# Mutational analysis of a minibinder against a bacterial anti-sigma factor antagonist

The target was a bacterial anti-sigma factor antagonist.

Target sequence: MLNGDSIMEEKQINFTEKDINEVTVMCIKDERLDSRISHLYKQEFVKMKDAGIHDVVVDLSDVDFIDSSGLGSLLLGRRLFTADEGDLRIVGAHEKVSKMFEIAKLDRVFEFFDDLDSAVESFNEADV

Starting minibinder sequence: PSEEEREEEEIEEIAMELRMARNFLKHGLYDDFEQVLDDLGASPEMREIIRRLFEERMEEPDEELRELFRELAEEVREELERRRQ

A model of the two together, with the target as the first chain:
């Protein structure tokens, strides 16, 4: 019998996940994506890759702060998904969070979108 | 992917993170700089070497330092491999 109901007394992350047109949308609900929880998001991205997920949009609309560890977790996710010919694309990054991407020179590493529909549709833009 | 392709991907990954760390250092984000190196698992000695090299070449654009980032990434990877032995 598994003990998966054992209480883990470590930090928790708060996100929602849904599929739109075979794109997985992860809406991060933690206000701070920082070193306190970034390793848990890395674990989540690994789970997604292991489940065969590779077209991912991360919605940062509720995120007020990101540090280097948070950026590192997103970089890991992107590398995992691009290895399967997918990507990790960003929507909803507000000015303060966007500035951190710019400082880190990651503003051209990720694709950014103003709205969710545009980000989701970007995975299907093999137009003639 | 082959073993050589996985090794190359790891080196490129570390190199990109070192580039990120340098840009944090350039902007006075010292805690973020140190956190990147800590997350990479760089030894205290390696962190000091990296910090000094970045400070000596702070004004150069990232594109001119591509070989430096790669060389340091190889050193970090080799150090991590020695510790796994």
């Amino acid at each position: 019998m598994l003990n998966g109901d054992s209480i883990m007394e470590e930090k928790q992350i708060n996100f929602t996940e849904k599929d739109i047109n075979e794109v997985t949308v992860m809406c991060i609900k933690d206000e701070r994506l920082d070193s306190r929880i970034s390793h848990l998001y890395k674990q989540e991205f690994v789970k997604m890759k292991d489940a065969g997920i590779h077209d991912v949009v991360v919605d940062l609309s509720d995120v007020d702060f990101i540090d280097s560890s948070g950026l590192g977790s997103l970089l890991l996710g992107r590398r995992l998904f691009t290895a399967d010919e997918g990507d990790l694309r960003i929507v909803g990054a507000h000015e303060k969070v966007s500035k951190m991407f710019e400082i880190a020179k990651l503003d051209r590493v990720f694709e950014f979108f103003d709205d969710l529909d545009s980000a989701v549709e970007s995975f299907n833009e093999a137009d003639v | 992917p082959s073993e050589e392709e996985r090794e190359e991907e790891e080196i490129e990954e570390i190199a990109m993170e070192l580039r990120m760390a340098r840009n944090f250092l350039k902007h006075g984000l010292y805690d973020d700089f140190e956190q990147v190196l800590d997350d990479l698992g760089a030894s205290p000695e390696m962190r000091e070497i990296i910090r000094r090299l970045f400070e000596e070449r702070m004004e150069e654009p990232d594109e001119e330092l591509r070989e430096l980032f790669r060389e340091l990434a190889e050193e970090v990877r080799e150090e991590l491999e020695r510790r796994r032995q």

All structures and effects on binding described here were computed, and are best read as plausible estimates rather than measurements.

## 1. Mutant E17W

The E17W mutant's predicted affinity for the target was lower than that of the starting design. Glu17, in binder helix 1, had made no steady target contact, whereas tryptophan lay against target Gly72. Elsewhere, binder Leu29 reached target Met100, but binder Asn23 lost target Ala104. The bulky ring may have shifted the helix at a cost that outweighed the new contacts.

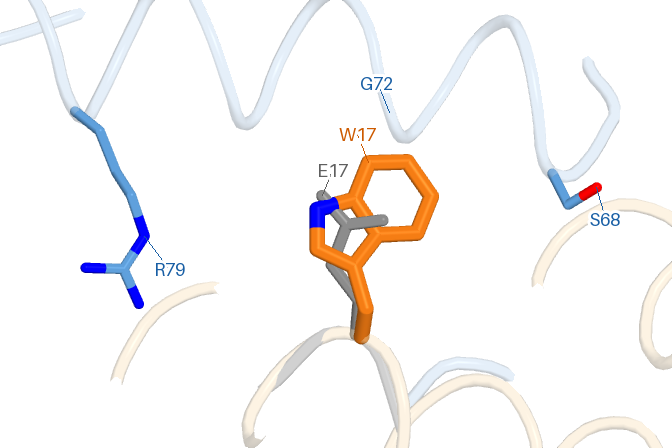
E17W beside target Ser68, Gly72 and Arg79, with the old side chain in gray, the new one in orange and target residues in blue. Each close-up shows one of several predicted models, with close polar atoms joined by dashes; the text counts only contacts that most of the models share.

## 2. Mutant F24I

The F24I mutant's modelled grip on the target was far looser than that of the starting design. Phe24, in binder helix 1, had rested on a largely nonpolar patch formed by target Ser68, Leu71, Met100, Ile103 and Ala104. With isoleucine, no reliable bound arrangement emerged. Isoleucine is also hydrophobic, but it branches next to the backbone, and this shape probably suited the site poorly.

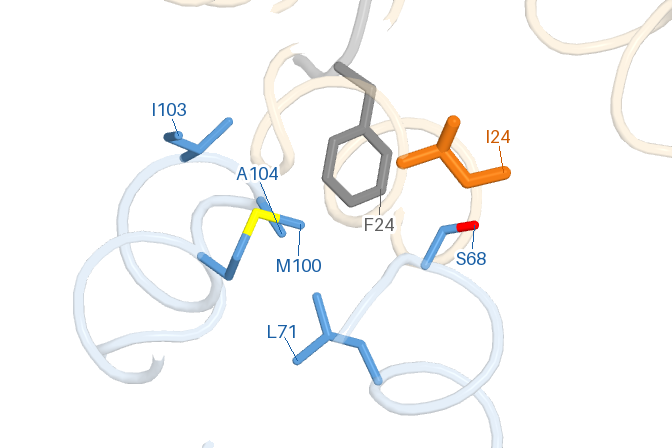
F24I laid onto the earlier design's pose, with target Ser68, Leu71, Met100, Ile103 and Ala104.

## 3. Mutant E13L

E13L made predicted binding stronger. Glu13, in binder helix 1, had leaned against target Arg79 without forming a salt bridge. Leucine instead met target Leu75 and Leu76, and this hydrophobic packing plausibly explained the gain, which came even though binder Lys26 now lay near the like-charged target Lys105. The mutant became the current lead.

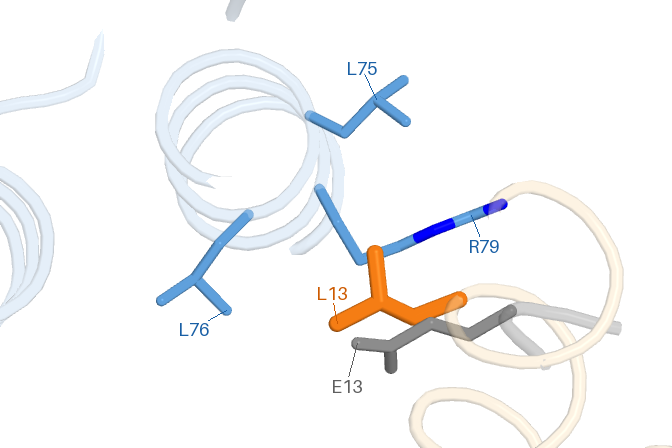
E13L with target Leu75, Leu76 and Arg79.

## 4. Mutant Q35S

Q35S was predicted to weaken binding relative to the current lead. Gln35, in binder helix 2, had only grazed target Ser35, Ser68 and Ser69. The new serine hydrogen-bonded to the latter two, but binder Asp32 lost two of its hydrogen bonds to target Ser68. That exchange seemed to be a poor one, even with binder Lys26 no longer close to target Lys105.

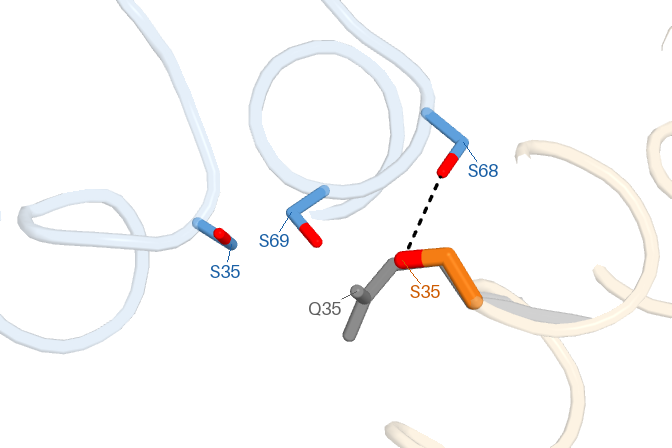
Q35S with target Ser35, Ser68 and Ser69.

## 5. Mutant V36Q

The computed affinity of the V36Q mutant was lower than that of the current lead. In binder helix 2, glutamine pressed against target Ser68, which Val36 had merely brushed. Binder Gln35 gained contact with target Ser35, and binder Met20 exchanged target Leu75 for Leu106. Binder Asp32 again lost a hydrogen bond to Ser68, suggesting that the polar network there was easily disturbed.

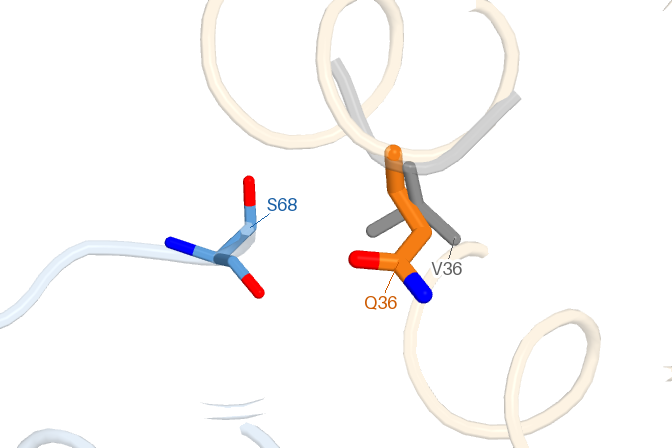
V36Q with target Ser68.

## 6. Mutant M20F

The M20F mutant was expected to hold the target far more loosely than the current lead did. Met20, in binder helix 1, had nestled against target Leu71, Leu75 and Ala104, and the mutant could not be placed with confidence. A rigid aromatic ring presumably failed to follow a surface to which flexible methionine could adapt.

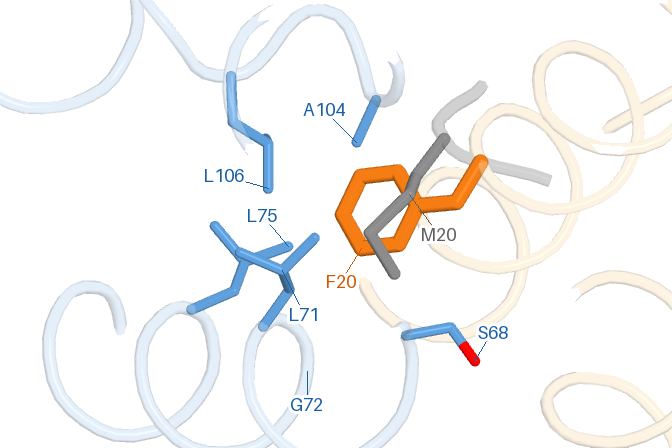
M20F with target Ser68, Leu71, Gly72, Leu75, Ala104 and Leu106.

## 7. Mutant F24M

F24M made modelled binding much weaker. In the current lead, binder Phe24 covered target Ser68, Met100, Ile103 and Ala104, but methionine yielded no dependable complex. As with isoleucine, hydrophobicity alone appeared insufficient, and the slender, mobile chain may have held this patch less well than the ring.

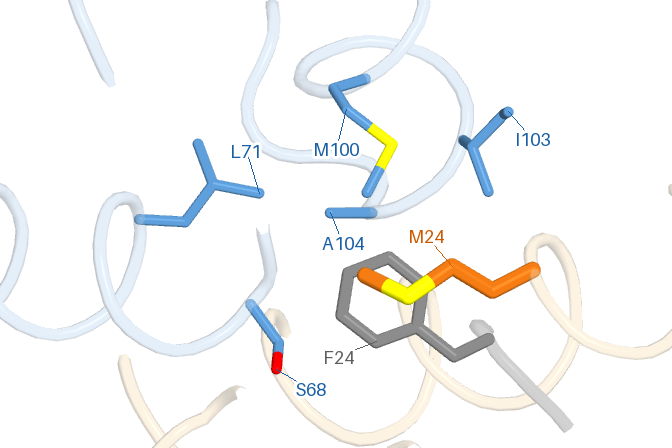
F24M laid onto the earlier design's pose, with target Ser68, Leu71, Met100, Ile103 and Ala104.

## 8. Mutant M16R

M16R greatly weakened predicted binding to the target. Met16, in binder helix 1, had contacted target Leu75 and Val109, while the arginine mutant had no well-defined bound position. The mutation brought a positive charge toward target Arg78 and Arg79, so repulsion was a likely cause.

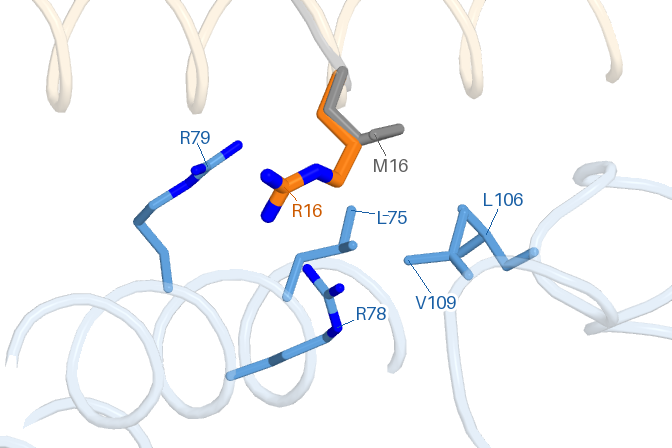
M16R laid onto the earlier design's pose, with target Leu75, Arg78, Arg79, Leu106 and Val109.

## 9. Mutant E17M+F24N

The E17M+F24N mutant's predicted affinity fell far below that of the current lead. Binder Glu17 had lightly touched target Gly72 and Leu75, and binder Phe24 had covered the patch around target Met100 and Ile103. The double mutant gave no trustworthy pose. A small polar asparagine would be expected to suit that patch badly, but the two mutations' effects could not be separated.

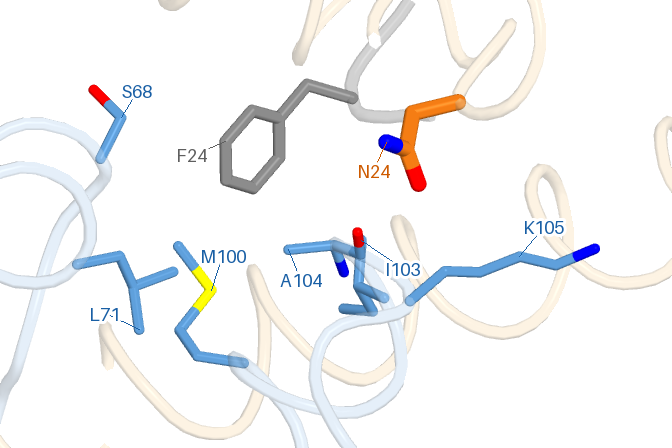
F24N from the double mutant, laid onto the earlier design's pose, with target Ser68, Leu71, Met100, Ile103, Ala104 and Lys105.

## 10. Mutant M16E+F24L

The M16E+F24L mutant's computed grip on the target was tighter than that of the current lead. Binder position 16 traded packing against target Leu75 and Val109 for a salt bridge to target Arg79, which binder Glu9 also engaged. Binder Leu24 only skimmed target Ser68, Met100, Ile103 and Ala104, while binder Leu29 and Asp32 both reached Met100.

Charge pairing offered a plausible explanation, consistent with the result for arginine at position 16, although neither mutation was tested alone. Both were carried forward alongside E13L in the new lead.

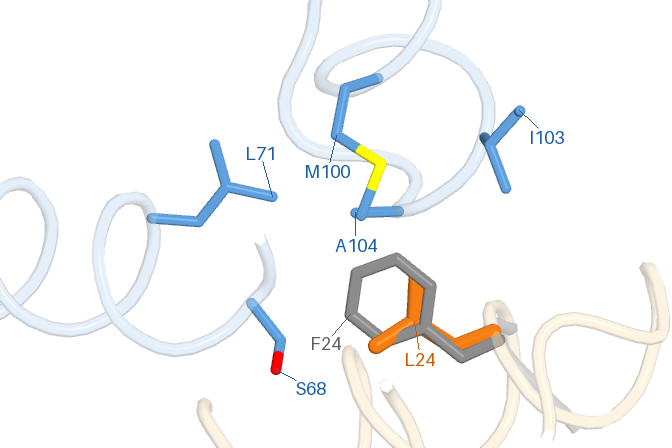
F24L from the double mutant, with target Ser68, Leu71, Met100, Ile103 and Ala104.

## 11. Mutant M20I+D39T

M20I+D39T made predicted binding far weaker, and no credible complex was obtained. Binder Met20 had fitted against target Leu71, Leu75 and Ala104, and Asp39, in binder helix 2, had hydrogen-bonded to target Ser69. Branched isoleucine might have spoiled the first interaction, and short, neutral threonine the second. Either or both could have been responsible.

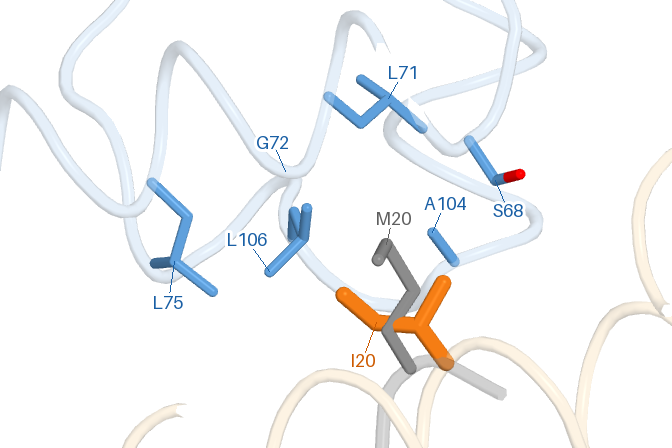
M20I from the double mutant, with target Ser68, Leu71, Gly72, Leu75, Ala104 and Leu106.

## 12. Mutant E17K

E17K sharply weakened modelled binding and left the binder's placement uncertain. Binder Glu17 had made only glancing contact with target Gly72 and Leu75, too little to explain so large an effect. The charge reversal may have been unfavorable near a target surface carrying Lys42 and Arg79.

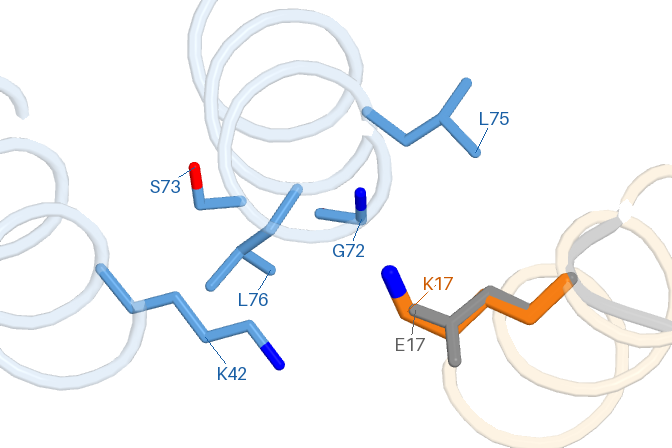
E17K laid onto the earlier design's pose, with target Lys42, Gly72, Ser73, Leu75 and Leu76.

## 13. Mutant N23D

The N23D mutant's expected affinity was much lower than that of the current lead. Asn23, in binder helix 1, had lain against target Ala104 and Lys105. Aspartate is almost the same shape, yet gave no convincing pose despite the neighboring lysine. A charge may have been costly to bury against this target loop.

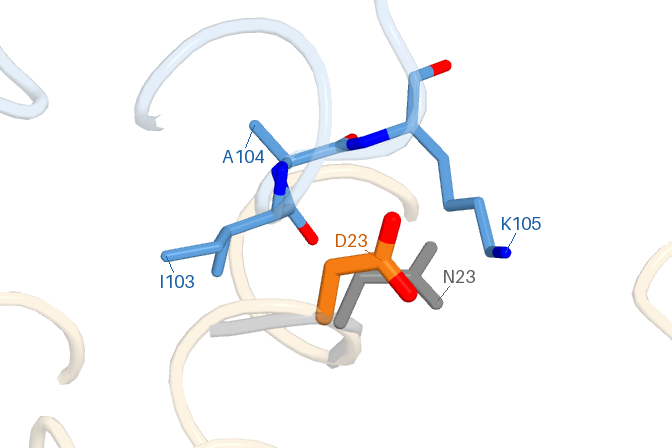
N23D laid onto the earlier design's pose, with target Ile103, Ala104 and Lys105.

## 14. Mutant D32E+D39E

The D32E+D39E mutant's predicted hold on the target was far looser than that of the current lead. Binder Asp32 had hydrogen-bonded to both the side chain and backbone of target Ser68 and touched target Met100, despite lying near the like-charged target Asp67. Glu32 retained only the bond made by its own backbone to Ser68.

Binder Glu39 kept the hydrogen bond to target Ser69 and packed against it, and binder Gln35 also bonded to Ser69. However, binder Glu9 lost its salt bridge to target Arg79, and binder Leu29 lost Met100. The contacts suggested that glutamate was too long for position 32, though the paired mutations left this unproven.

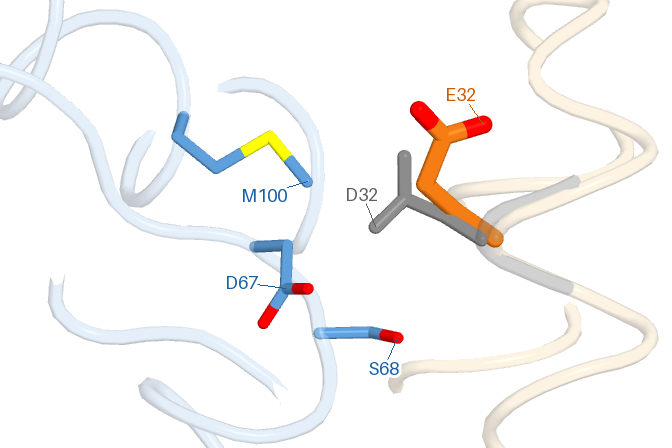
D32E from the double mutant, with target Asp67, Ser68 and Met100.

## 15. Mutant L13E

L13E made computed binding much weaker. In the current lead, binder Leu13 sat against target Leu76 and Arg79, and restoring the original glutamate left no reliable pose. Although acids at binder positions 9 and 16 paired with Arg79, position 13 appeared to need a nonpolar side chain to cover the target leucine.

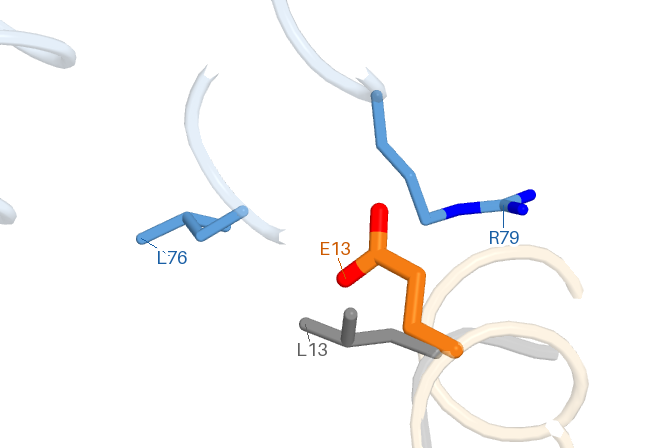
L13E laid onto the earlier design's pose, with target Leu76 and Arg79.

## 16. Mutant R19S

R19S was predicted to weaken binding severely. Arg19, in binder helix 1, had hydrogen-bonded to the backbone of target Lys105, whereas serine made no lasting target contact. Serine was presumably too short to reach the loop, and the size of the loss suggested that this bond was an important anchor.

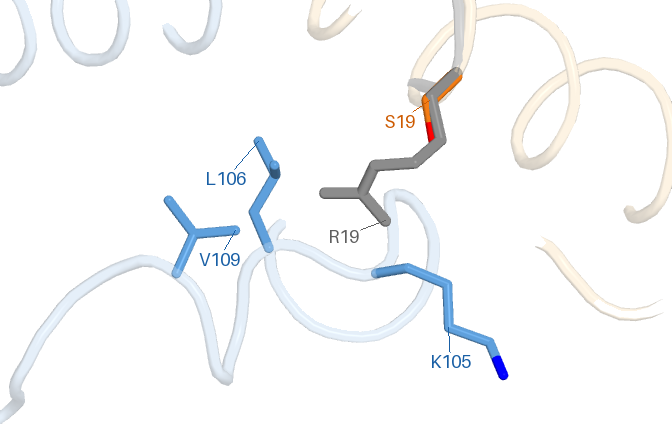
R19S with target Lys105, Leu106 and Val109.

## 17. Mutant L24V

The modelled affinity of the L24V mutant was far below that of the current lead. Binder Leu24 had been only in light contact with target Ser68, Met100, Ile103 and Ala104, yet valine gave no dependable bound structure. Those contacts did not readily explain the loss. Like isoleucine, valine branches next to the backbone and favors helices less than leucine, so it may have unsettled the binder itself.

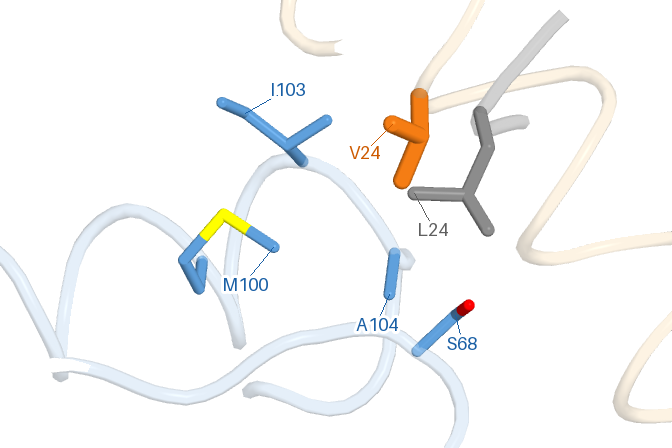
L24V with target Ser68, Met100, Ile103 and Ala104.

## 18. Mutant L29K

The L29K mutant was predicted to grip the target more tightly than the current lead did. Leu29, in the binder loop between helices 1 and 2, had touched target Met100 and Ile103, and lysine kept only Ile103. The contacts did not account for the improvement, although lysine can lay its hydrocarbon stem on a nonpolar residue while leaving its charge in water. This mutant became the current lead.

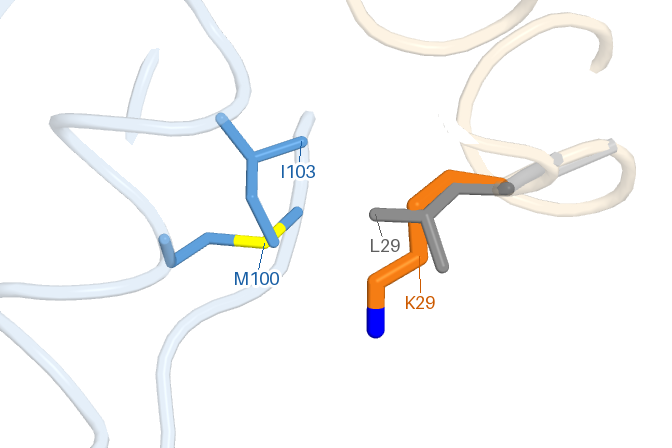
L29K with target Met100 and Ile103.

## 19. Mutant N23R

N23R made predicted binding far weaker. The contacts of binder Asn23 with target Ala104 and Lys105 gave way to an uncertain pose. Arginine could have crowded the loop or repelled Lys105. Since aspartate had also been unfavorable, the position seemed to prefer a compact, neutral side chain.

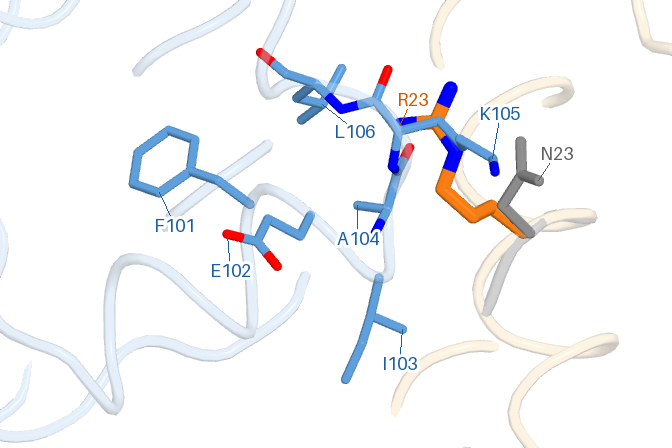
N23R laid onto the earlier design's pose, with target Phe101, Glu102, Ile103, Ala104, Lys105 and Leu106.

## The final design and the target's preferences

The best design overall carried E13L+M16E+F24L+L29K. It was predicted to bind far more strongly than the starting design, with a confidently modelled interface.

Final sequence: PSEEEREEEEIELIAEELRMARNLLKHGKYDDFEQVLDDLGASPEMREIIRRLFEERMEEPDEELRELFRELAEEVREELERRRQ

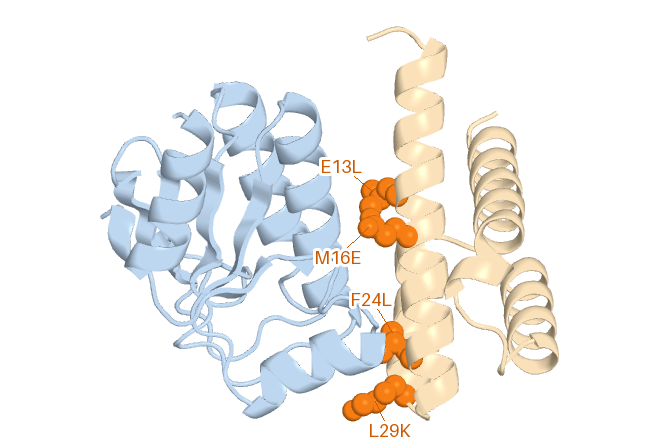
The final complex, with the target in pale blue, the binder in pale orange and side chains that differ from the start as orange spheres.

Along binder helix 1, the predictions favored nonpolar packing flanked by charge pairing. Leu13 covered target Leu75, Leu76 and Arg79, and flexible Met20 fitted against target Leu71, Leu75 and Ala104. Binder Glu9, Glu12 and Glu16 all formed salt bridges with target Arg79, with Glu16 also resting on Leu75. Positive charge at binder position 16 or 17 was disfavored, as were glutamate at 13, tryptophan at 17 and phenylalanine at 20.

Around target Ile103 to Lys105, the predictions favored a long hydrogen-bond donor at binder position 19 and a small neutral amide at 23, with binder His27 and Lys29 against Ile103. Position 24 accepted phenylalanine or, alongside Glu16, leucine, which made little direct contact. Isoleucine, valine and methionine were all disfavored there.

In binder helix 2, the predictions favored keeping short Asp32 hydrogen-bonded to target Ser68 and Asp39 to target Ser69, with Gln35 and Val36 unchanged. Every mutant that cost position 32 a hydrogen bond to Ser68 was predicted to bind less well, even though each gained new contacts nearby.